# Fitting a nanobody to a DUF218 protein

The target is a DUF218 domain-containing protein from Cruoricaptor ignavus. Its site is a mostly helical surface that mixes aromatic, aliphatic and charged side chains.

Target sequence: MKNFILKSALFALLIFATLNCRGGIPDEQSETDKETLIILGFPANADGTPSVLMKYRLDKALKIYNPEKTVAIITTGGAVQNKFEEAVVMKNYLVQKGIPAEKIFAETSAKSTFGNAHYSSKIIKKKNLPNPVIVTSEEHRERAAWTFSLFLENFRMAN

Starting nanobody: QVQLVESGGGLVQAGGSLRLSCAASGYTFNIVMMGWFRQAPGKEREGVAAMDFIDGITLYADSVKGRFTISRDKGKNTVYLQMDSLKPEDTATYYCAAVGYPNPSSNARQWGQGTQVTVSS

A model of the two together, with the target as the first chain:
């Protein structure tokens, strides 16, 4: 009688442990609900304010942003056309719009679309970030998609 | 599927040049982009250069810009990497990669076997 009860308890414990949805462990349901935004940089204005096209990309990302679904944002782009690091300017804009700073990773090594894809994909893999969504402008969309396909096996392009 | 074969690696002195080739075969009519990656011992694989087959635009890592040139034979799915002004830090196994239709967002990249480049000081 006691041995049967103990075996039943161990069996229930093993089933519970194998079915347990642990916090911080990704599963299929967690990945389908959660996403990561990757916002491709563009030169800031000479005074360090967001340029028109930079703001267009940032505002597109803000329309997609959902505090329950968006687990991270990568802003990607270094100082290319001027001294202002594009990813930092973009991060500051998003924080001013109310996005928590701890969700935003400013990737500042990239100096091209190729660099955007390379360095942001390293962040995705290192942090195990789910379901990348690439955010850029319309005229750059197709180039960005194929460039990222060299680095990421699965992602989508923002509309 | 696509099969990729790299060639042209070898030993060269610093300041020298090498030309790598990557020939694609199989389902090649769907290729949209081909690129070169490299991996040095103890380091992660990194992107070097890529070419968009649709419009011919070329892309480069900052570390090789101005020294390396990616090109292709028109009408063929063979890409080249001309490597000039080689430095010891360019020493790596160089890999070719290809991506193509139907969809960039769910693309299984095709890789070659790699070719060794060694730059002596």
């Amino acid at each position: 009688m006691k041995n049967f009860i103990l075996k039943s308890a161990l069996f229930a414990l093993l089933i519970f442990a194998t079915l347990n949805c642990r916090g911080g462990i990704p599963d299929e349901q967690s990945e389908t609900d959660k996403e990561t935004l990757i916002i491709l940089g563009f030169p800031a204005n000479a005074d360090g304010t967001p340029s028109v096209l930079m703001k267009y990309r940032l505002d597109k990302a803000l329309k997609i942003y959902n505090p329950e679904k968006t687990v991270a944002i990568i802003t990607t782009g270094g100082a290319v056309q001027n001294k202002f690091e594009e990813a930092v300017v973009m991060k500051n804009y998003l924080v001013q719009k109310g996005i928590p700073a701890e969700k935003i990773f400013a990737e500042t090594s990239a100096k091209s679309t190729f660099g955007n894809a390379h360095y942001s994909s390293k962040i995705i893999k290192k942090k195990n970030l789910p379901n990348p969504v690439i955010v850029t402008s319309e005229e750059h969309r197709e180039r960005a998609a194929w460039t990222f396909s060299l680095f990421l096996e699965n992602f989508r392009m923002a509309n | 599927q696509v099969q990729l074969v790299e060639s042209g690696g070898g030993l060269v002195q610093a300041g020298g040049s090498l030309r790598l080739s990557c020939a694609a075969s199989g389902y090649t009519f769907n290729i949209v982009m081909m690129g070169w990656f490299r991996q040095a011992p103890g380091k992660e694989r990194e992107g070097v250069a890529a070419m968009d087959f649709i419009d011919g635009i070329t892309l480069y890592a900052d570390s090789v810009k101005g020294r390396f040139t990616i090109s292709r034979d028109k009408g063929k799915n063979t890409v080249y990497l001309q490597m000039d002004s080689l430095k010891p830090e360019d020493t790596a196994t160089y890999y070719c990669a290809a991506v193509g239709y139907p969809n960039p967002s769910s693309n299984a990249r095709q890789w070659g076997q790699g070719t060794q480049v060694t730059v002596s000081s």

Every structure and binding effect here is a model's prediction, not an experimental finding. Numbering runs sequentially along each chain, without an antibody scheme.

At the start, the binder's Val32, Met33, Phe37 and Val99 cover a patch around target Trp146, Leu150 and Phe151. Binder Asp55 pairs with target Arg143, and binder Arg109 with target Glu153. Each mutant is made from, and compared with, the best design so far, called the template.

## p.Ala50Val/p.Pro104Ala/p.Arg109Gly

Are these substitutions harmful or helpful to the complex? Very harmful, the model predicts. In the template, Ala50 in CDR2 meets target Phe114, while in CDR3 Pro104 rests on target Ala145 and Trp146, and Arg109 engages target Leu150 and Glu153. Glycine cannot replace arginine's side chain, but the mutant has no reliable placement, so the cause stays open.

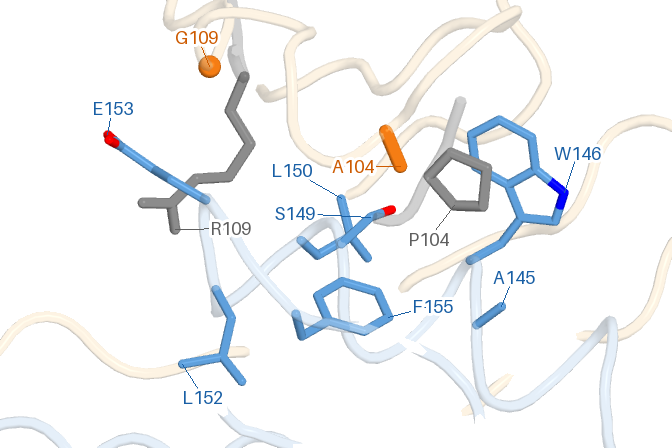
Binder p.Arg109Gly/p.Pro104Ala is overlaid on the template's pose, with old side chains gray, new ones orange, and target residues, including Trp146, Leu150 and Glu153, blue. Dashes in these pictures mark polar contacts in a single prediction; some don't hold up in repeat predictions, and the text doesn't count them.

## p.Asn103Lys/p.Arg109Ser

Would this CDR3 pair hurt how the binder sticks? Yes, it is predicted to hurt badly. Asn103 only grazes target Trp146, whereas Arg109 supplies packing, a hydrogen bond and a salt bridge. Neither replacement keeps a lasting contact. The binder shifts, losing other interactions, including Ser105's backbone hydrogen bond to target Phe155. Losing arginine is a plausible cause, though lysine may contribute.

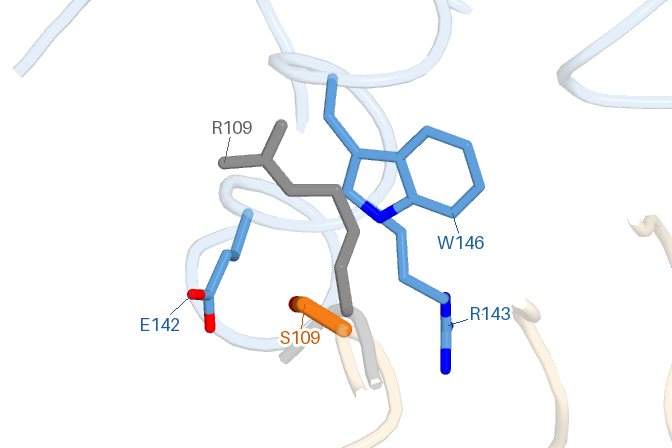
Binder p.Arg109Ser is shown with target Glu142, Arg143 and Trp146, the template overlaid on the new pose.

## p.Pro102Val

Does this lone CDR3 substitution loosen the binder's hold? Yes, the predicted hold is greatly reduced. Pro102 has no stable contact with the target, yet the valine mutant cannot be placed with confidence. Contacts do not explain this; perhaps proline's ring keeps the loop in a useful shape.

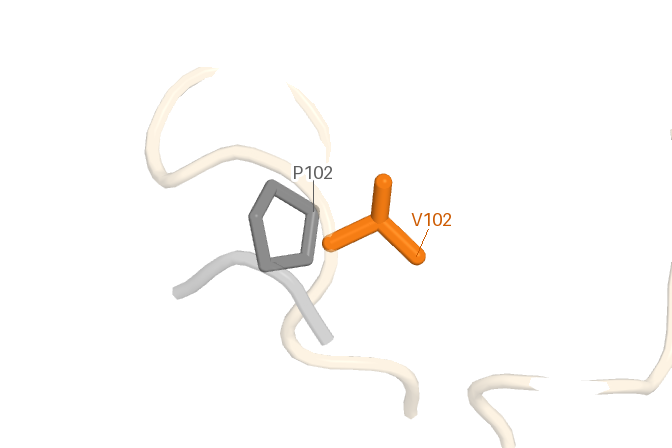
Binder p.Pro102Val is overlaid on the template's pose, with no target residue near enough to draw.

## p.Asp52Tyr/p.Tyr101Arg

Does this pair harm the complex or help it? It helps, by prediction, and the mutant becomes the template. In CDR2, Asp52 hardly reaches target Arg143, but Tyr52 lies against Arg143 and Trp146 and hydrogen-bonds to the Arg143 backbone. In CDR3, Arg101 only brushes target Glu142 and Trp146, and binder positions 99, 101 and 104 give up their packing on Trp146. The new ring plausibly outweighs those losses, although neither substitution is tested alone.

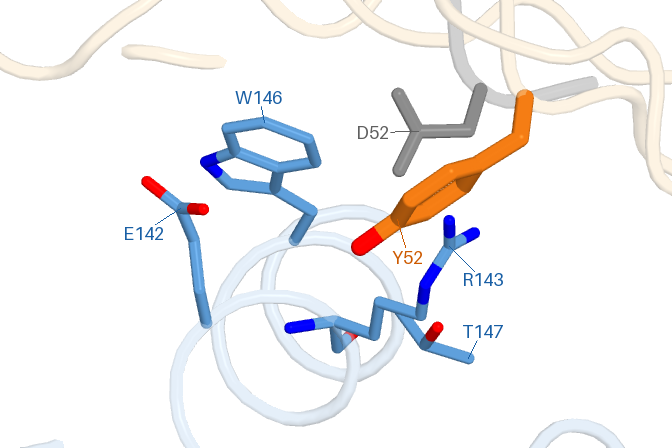
Binder p.Asp52Tyr appears with target Arg143, Trp146 and Thr147.

## p.Met33Val/p.Tyr52Glu/p.Asn107Thr

Would binding suffer from these three? Yes, it is expected to suffer greatly. In CDR1, valine keeps methionine's contacts with target Trp146 and Leu150 but misses Thr147. Glu52 retains target Trp146 while losing Arg143, and Thr107 in CDR3 drops a faint contact with target Glu153. The pose also moves, possibly because smaller side chains support it less well.

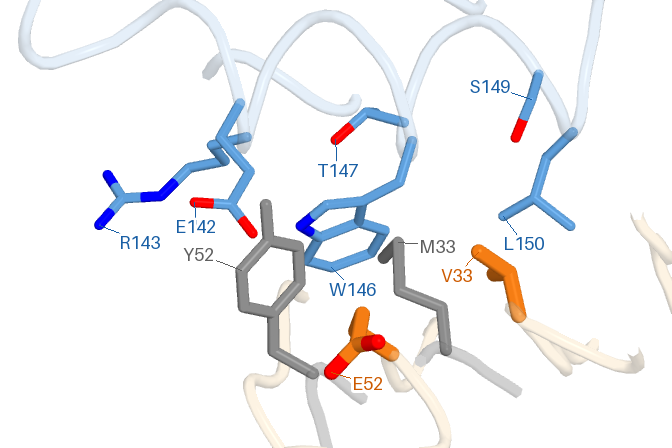
Binder p.Met33Val/p.Tyr52Glu appears with target Arg143, Trp146, Thr147 and Leu150.

## p.Met33Gly/p.Tyr52Phe/p.Leu59Ile

May I ask whether this set reduces the hold? Yes, the modelled hold falls sharply, and no trustworthy pose emerges. Glycine removes the side chain lying on target Trp146, Thr147 and Leu150. Phenylalanine lacks tyrosine's hydrogen-bonding hydroxyl, and isoleucine reshapes a CDR2 side chain that meets target Phe114. Any of these could contribute.

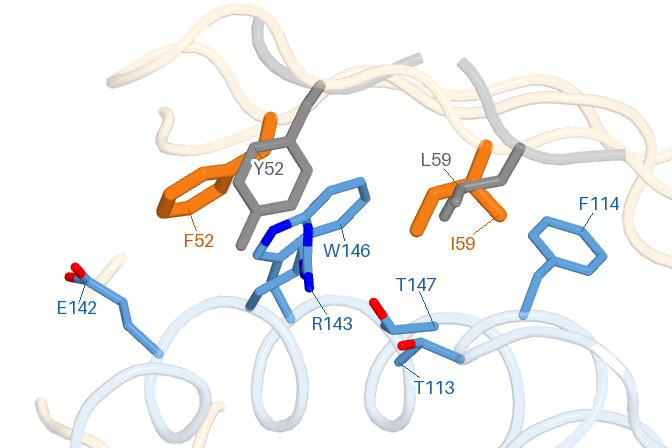
Binder p.Tyr52Phe/p.Leu59Ile appears with target Phe114, Arg143 and Trp146.

## p.Tyr52Pro/p.Val99Lys/p.Arg109Met

Is this combination helpful or harmful? Severely harmful, according to the prediction. Proline removes the ring against target Arg143 and Trp146, lysine puts a charge where CDR3's Val99 meets target Ser149 and Leu150, and methionine cannot form a salt bridge with target Glu153. With no dependable pose, these remain chemical suspicions.

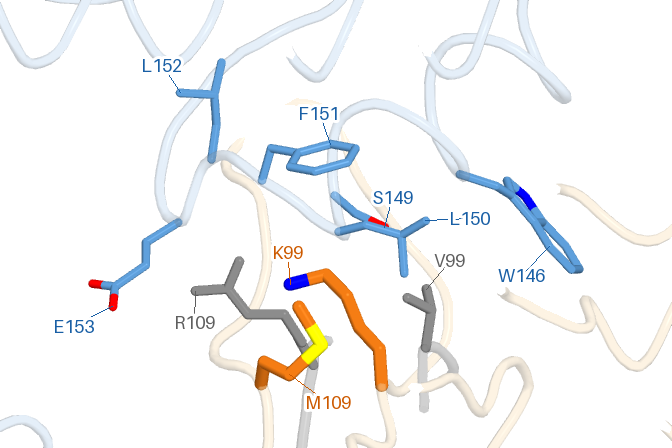
Binder p.Arg109Met/p.Val99Lys appears with target Ser149, Leu150 and Glu153.

## p.Arg109Pro

Would proline here hurt how the binder sticks? No, the model expects no real effect, and the template keeps arginine. Pro109 forfeits the salt bridge to target Glu153 and the hydrogen bond to the Leu150 backbone, but still nestles against Leu150. Elsewhere, binder Ile57, Leu59 and Asp62 gain contacts with target Arg143, Thr147 and Lys111, respectively. Arginine's polar bonds thus seem dispensable when packing compensates.

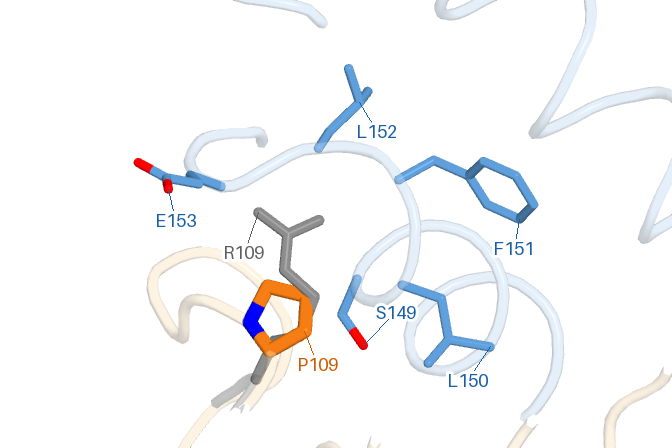
Binder p.Arg109Pro appears with target Leu150, Phe151 and Glu153.

## p.Asn30Ser/p.Ile57Glu/p.Asn107Phe

Do these substitutions weaken the hold? No, the predicted hold is about the same, so the template stands. Position 30 in CDR1 makes no lasting contact either way. Glu57 in CDR2 turns a glancing contact with target Arg143 into a salt bridge, and Phe107 trades a brush with target Glu153 for packing against Ala145 and Trp146. The contacts do not explain why these additions bring no gain.

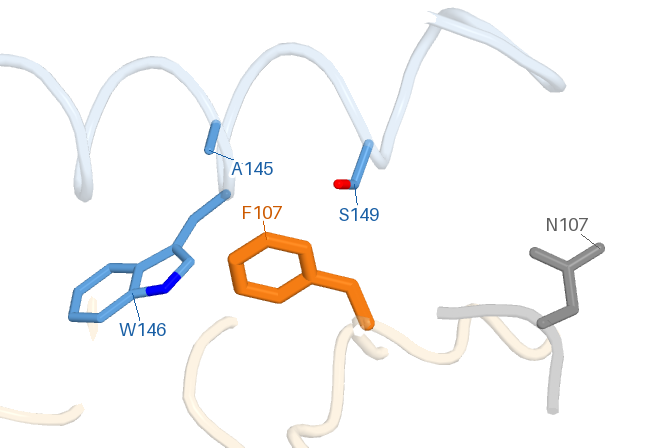
Binder p.Asn107Phe is shown with target Ala145, Trp146 and Ser149, the template overlaid on the new pose.

## p.Tyr52Glu/p.Arg109Ser

Is this pair harmful or helpful to the complex? Harmful, in the model. Glu52 forms a salt bridge with target Arg143 and still touches Trp146, but lacks tyrosine's ring and its bond to the target backbone. Ser109 merely skims target Ser149, abandoning Leu150 and Glu153. The new charge pair apparently cannot repay the combined losses.

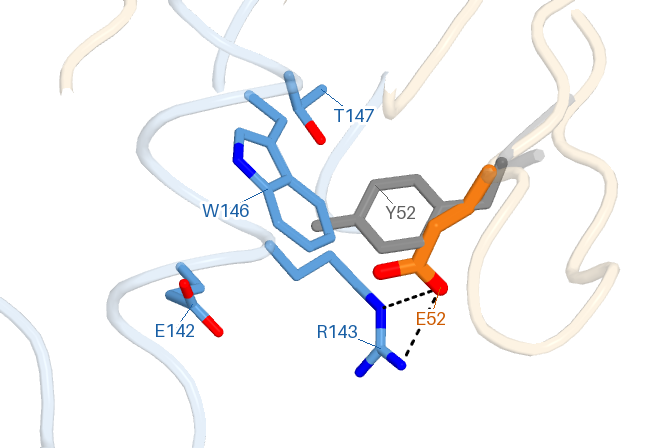
Binder p.Tyr52Glu appears with target Arg143, Trp146 and Thr147.

## p.Val99Ile/p.Asn107Pro

Would these CDR3 substitutions hurt binding? Yes, they are predicted to hurt. Ile99 keeps valine's contacts with target Ser149 and Leu150 and adds Trp146, while Pro107 loses only a light touch on target Glu153. That hardly accounts for the decline. Proline may restrict the loop awkwardly, or isoleucine may crowd it.

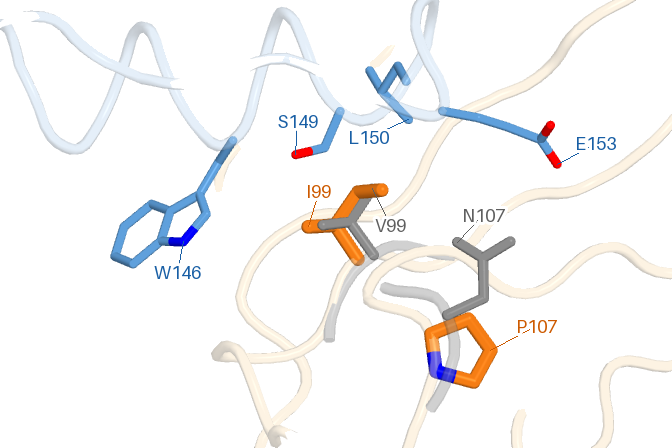
Binder p.Val99Ile/p.Asn107Pro appears with target Trp146, Ser149, Leu150 and Glu153.

## p.Met33Gln/p.Tyr52Gln/p.Ile57Asn

Do three amide side chains reduce the hold? Yes, the computed hold is far weaker. Gln33 adds hydrogen bonds to target Ser149 and the Trp146 backbone. Gln52 exchanges tyrosine's contacts with target Arg143 for a hydrogen bond to Thr147, and Asn57 meets Arg143 more fully than isoleucine does. Burying amides means stripping away their water, which may cost more around target Trp146 and Leu150 than the new bonds return.

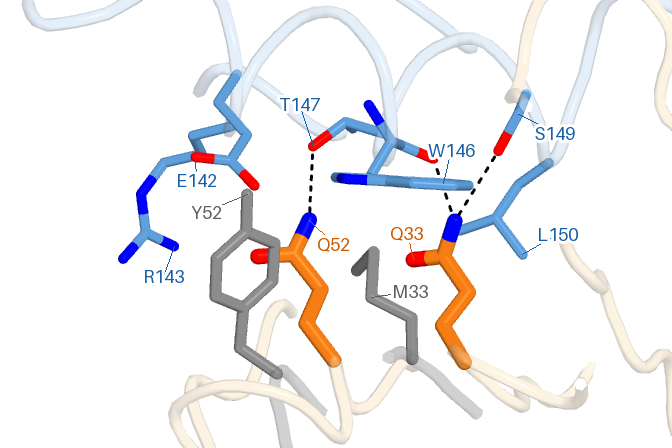
Binder p.Met33Gln/p.Tyr52Gln appears with target Trp146, Thr147, Ser149 and Leu150.

## p.Ile57Glu/p.Gly100Thr/p.Asn107Tyr

Does this trio harm the complex or help it? It is predicted to help, and all three substitutions enter the template. Two marginal contacts become substantial: Glu57 forms a salt bridge with target Arg143, and Tyr107 lies on target Ala145 and Trp146 while hydrogen-bonding to Glu142. Position 100 in CDR3 has no firm contact before or after. Since the earlier mutant with Glu57 and Phe107 is neutral, the difference may lie in tyrosine's hydroxyl, threonine's effect on the loop, or keeping Asn30.

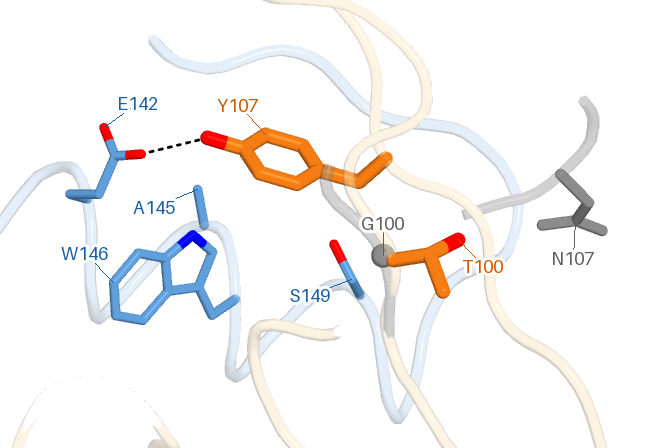
Binder p.Asn107Tyr/p.Gly100Thr is shown with target Glu142, Ala145 and Trp146, the template overlaid on the new pose.

## p.Ile54Val/p.Ala108Lys

Would this pair hurt how the binder sticks? No, little effect is predicted, and neither substitution is kept. Valine at 54 in CDR2 meets target Trp146 as isoleucine does, so the extra carbon seems unnecessary. Position 108 in CDR3 has no settled target contact with either side chain.

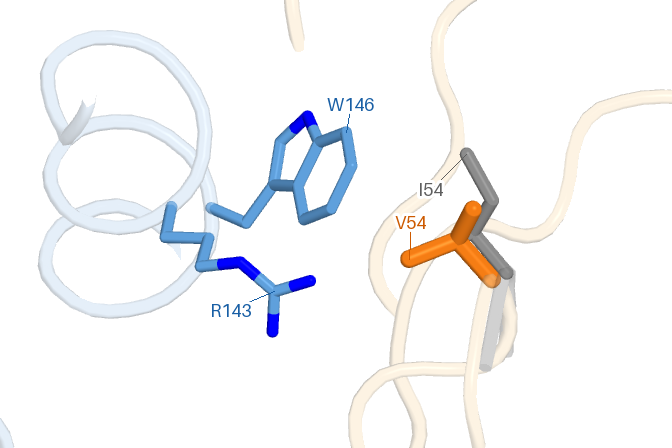
Binder p.Ile54Val appears with target Arg143 and Trp146.

## p.Met33Ile

May I ask whether isoleucine here loosens the hold? No, the predicted hold becomes firmer, and this mutant is now the template. Ile33 keeps target Trp146 and Leu150 while letting go of Thr147, and binder Tyr107 gains contact with target Ser149. This substitution stands alone, so it earns the credit. A branched, less flexible hydrophobic side chain probably fits the patch better than methionine.

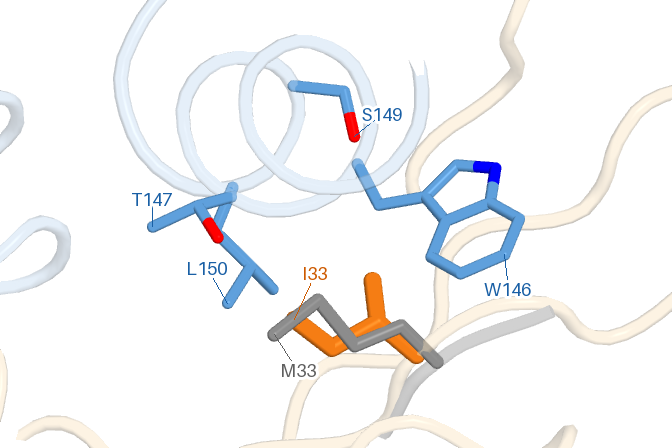
Binder p.Met33Ile appears with target Trp146, Thr147, Ser149 and Leu150.

## p.Asp55Glu/p.Glu57Gln/p.Leu59Val

Are these CDR2 substitutions harmful or helpful? Harmful, the model says, so the template is unchanged. Both salt bridges to target Arg143 disappear: Glu55 keeps its charge but loses steady contact, and neutral Gln57 offers a hydrogen bond instead. Val59 still meets target Phe114, while binder Tyr107 leaves target Ser149. Lost charge pairing is a likely cause, though it is not isolated.

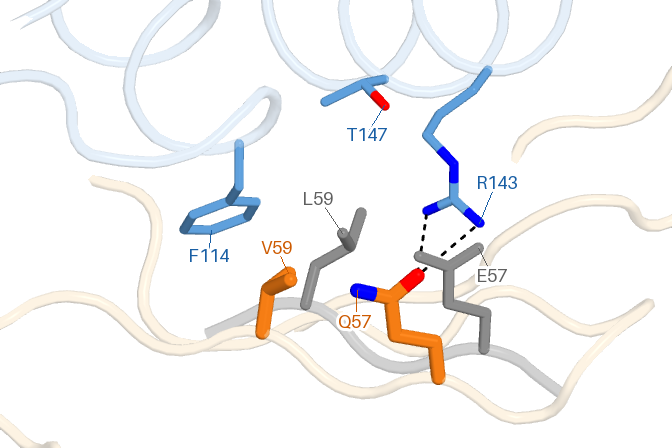
Binder p.Leu59Val/p.Glu57Gln appears with target Phe114, Arg143 and Thr147.

## The resulting design

Which design comes out on top? It carries p.Met33Ile/p.Asp52Tyr/p.Ile57Glu/p.Gly100Thr/p.Tyr101Arg/p.Asn107Tyr, is predicted to be far better than the start, and has a confidently modelled interface.

Final nanobody: QVQLVESGGGLVQAGGSLRLSCAASGYTFNIVIMGWFRQAPGKEREGVAAMYFIDGETLYADSVKGRFTISRDKGKNTVYLQMDSLKPEDTATYYCAAVTRPNPSSYARQWGQGTQVTVSS

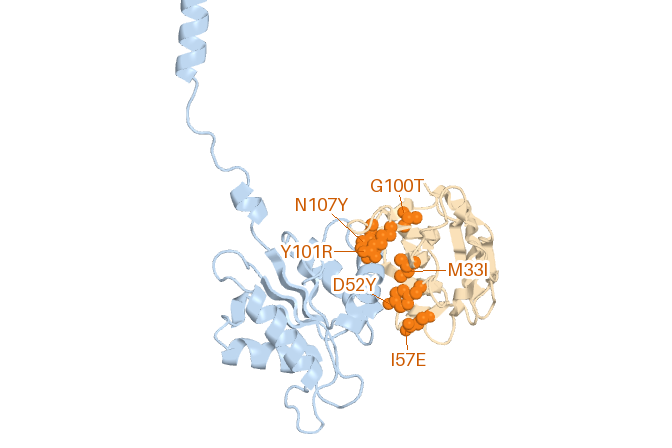
The whole final complex shows the target in pale blue and the binder in pale orange, with side chains that differ from the start as orange spheres.

## What does this target want?

The predictions favor hydrophobic cover for target Trp146 and Leu150, supplied by binder Val32, Ile33, Phe37, Ile54 and Val99, with isoleucine preferred over methionine at 33. They also favor designs with tyrosines at 52 and 107, both against Trp146. In the final model Tyr52 hydrogen-bonds to target Thr147 and Tyr107 contributes packing, so the rings' contacts look more consistent than their hydrogen bonds.

Around this core, the favored design matches charges: binder Asp55 and Glu57 with target Arg143, binder Arg101 with target Glu142, and binder Arg109 with target Glu153. Proline, which preserves contact with Leu150, serves about as well at 109. Binder Ala50 and Leu59 give target Phe114 nonpolar partners.

The predictions argue against replacing binder Pro102 with valine, even though the proline makes no steady contact. Less certainly, because these substitutions come in groups, they discourage glycine or serine at 109, glycine or glutamine at 33, giving up Tyr52, and disturbing the acidic pair that meets target Arg143.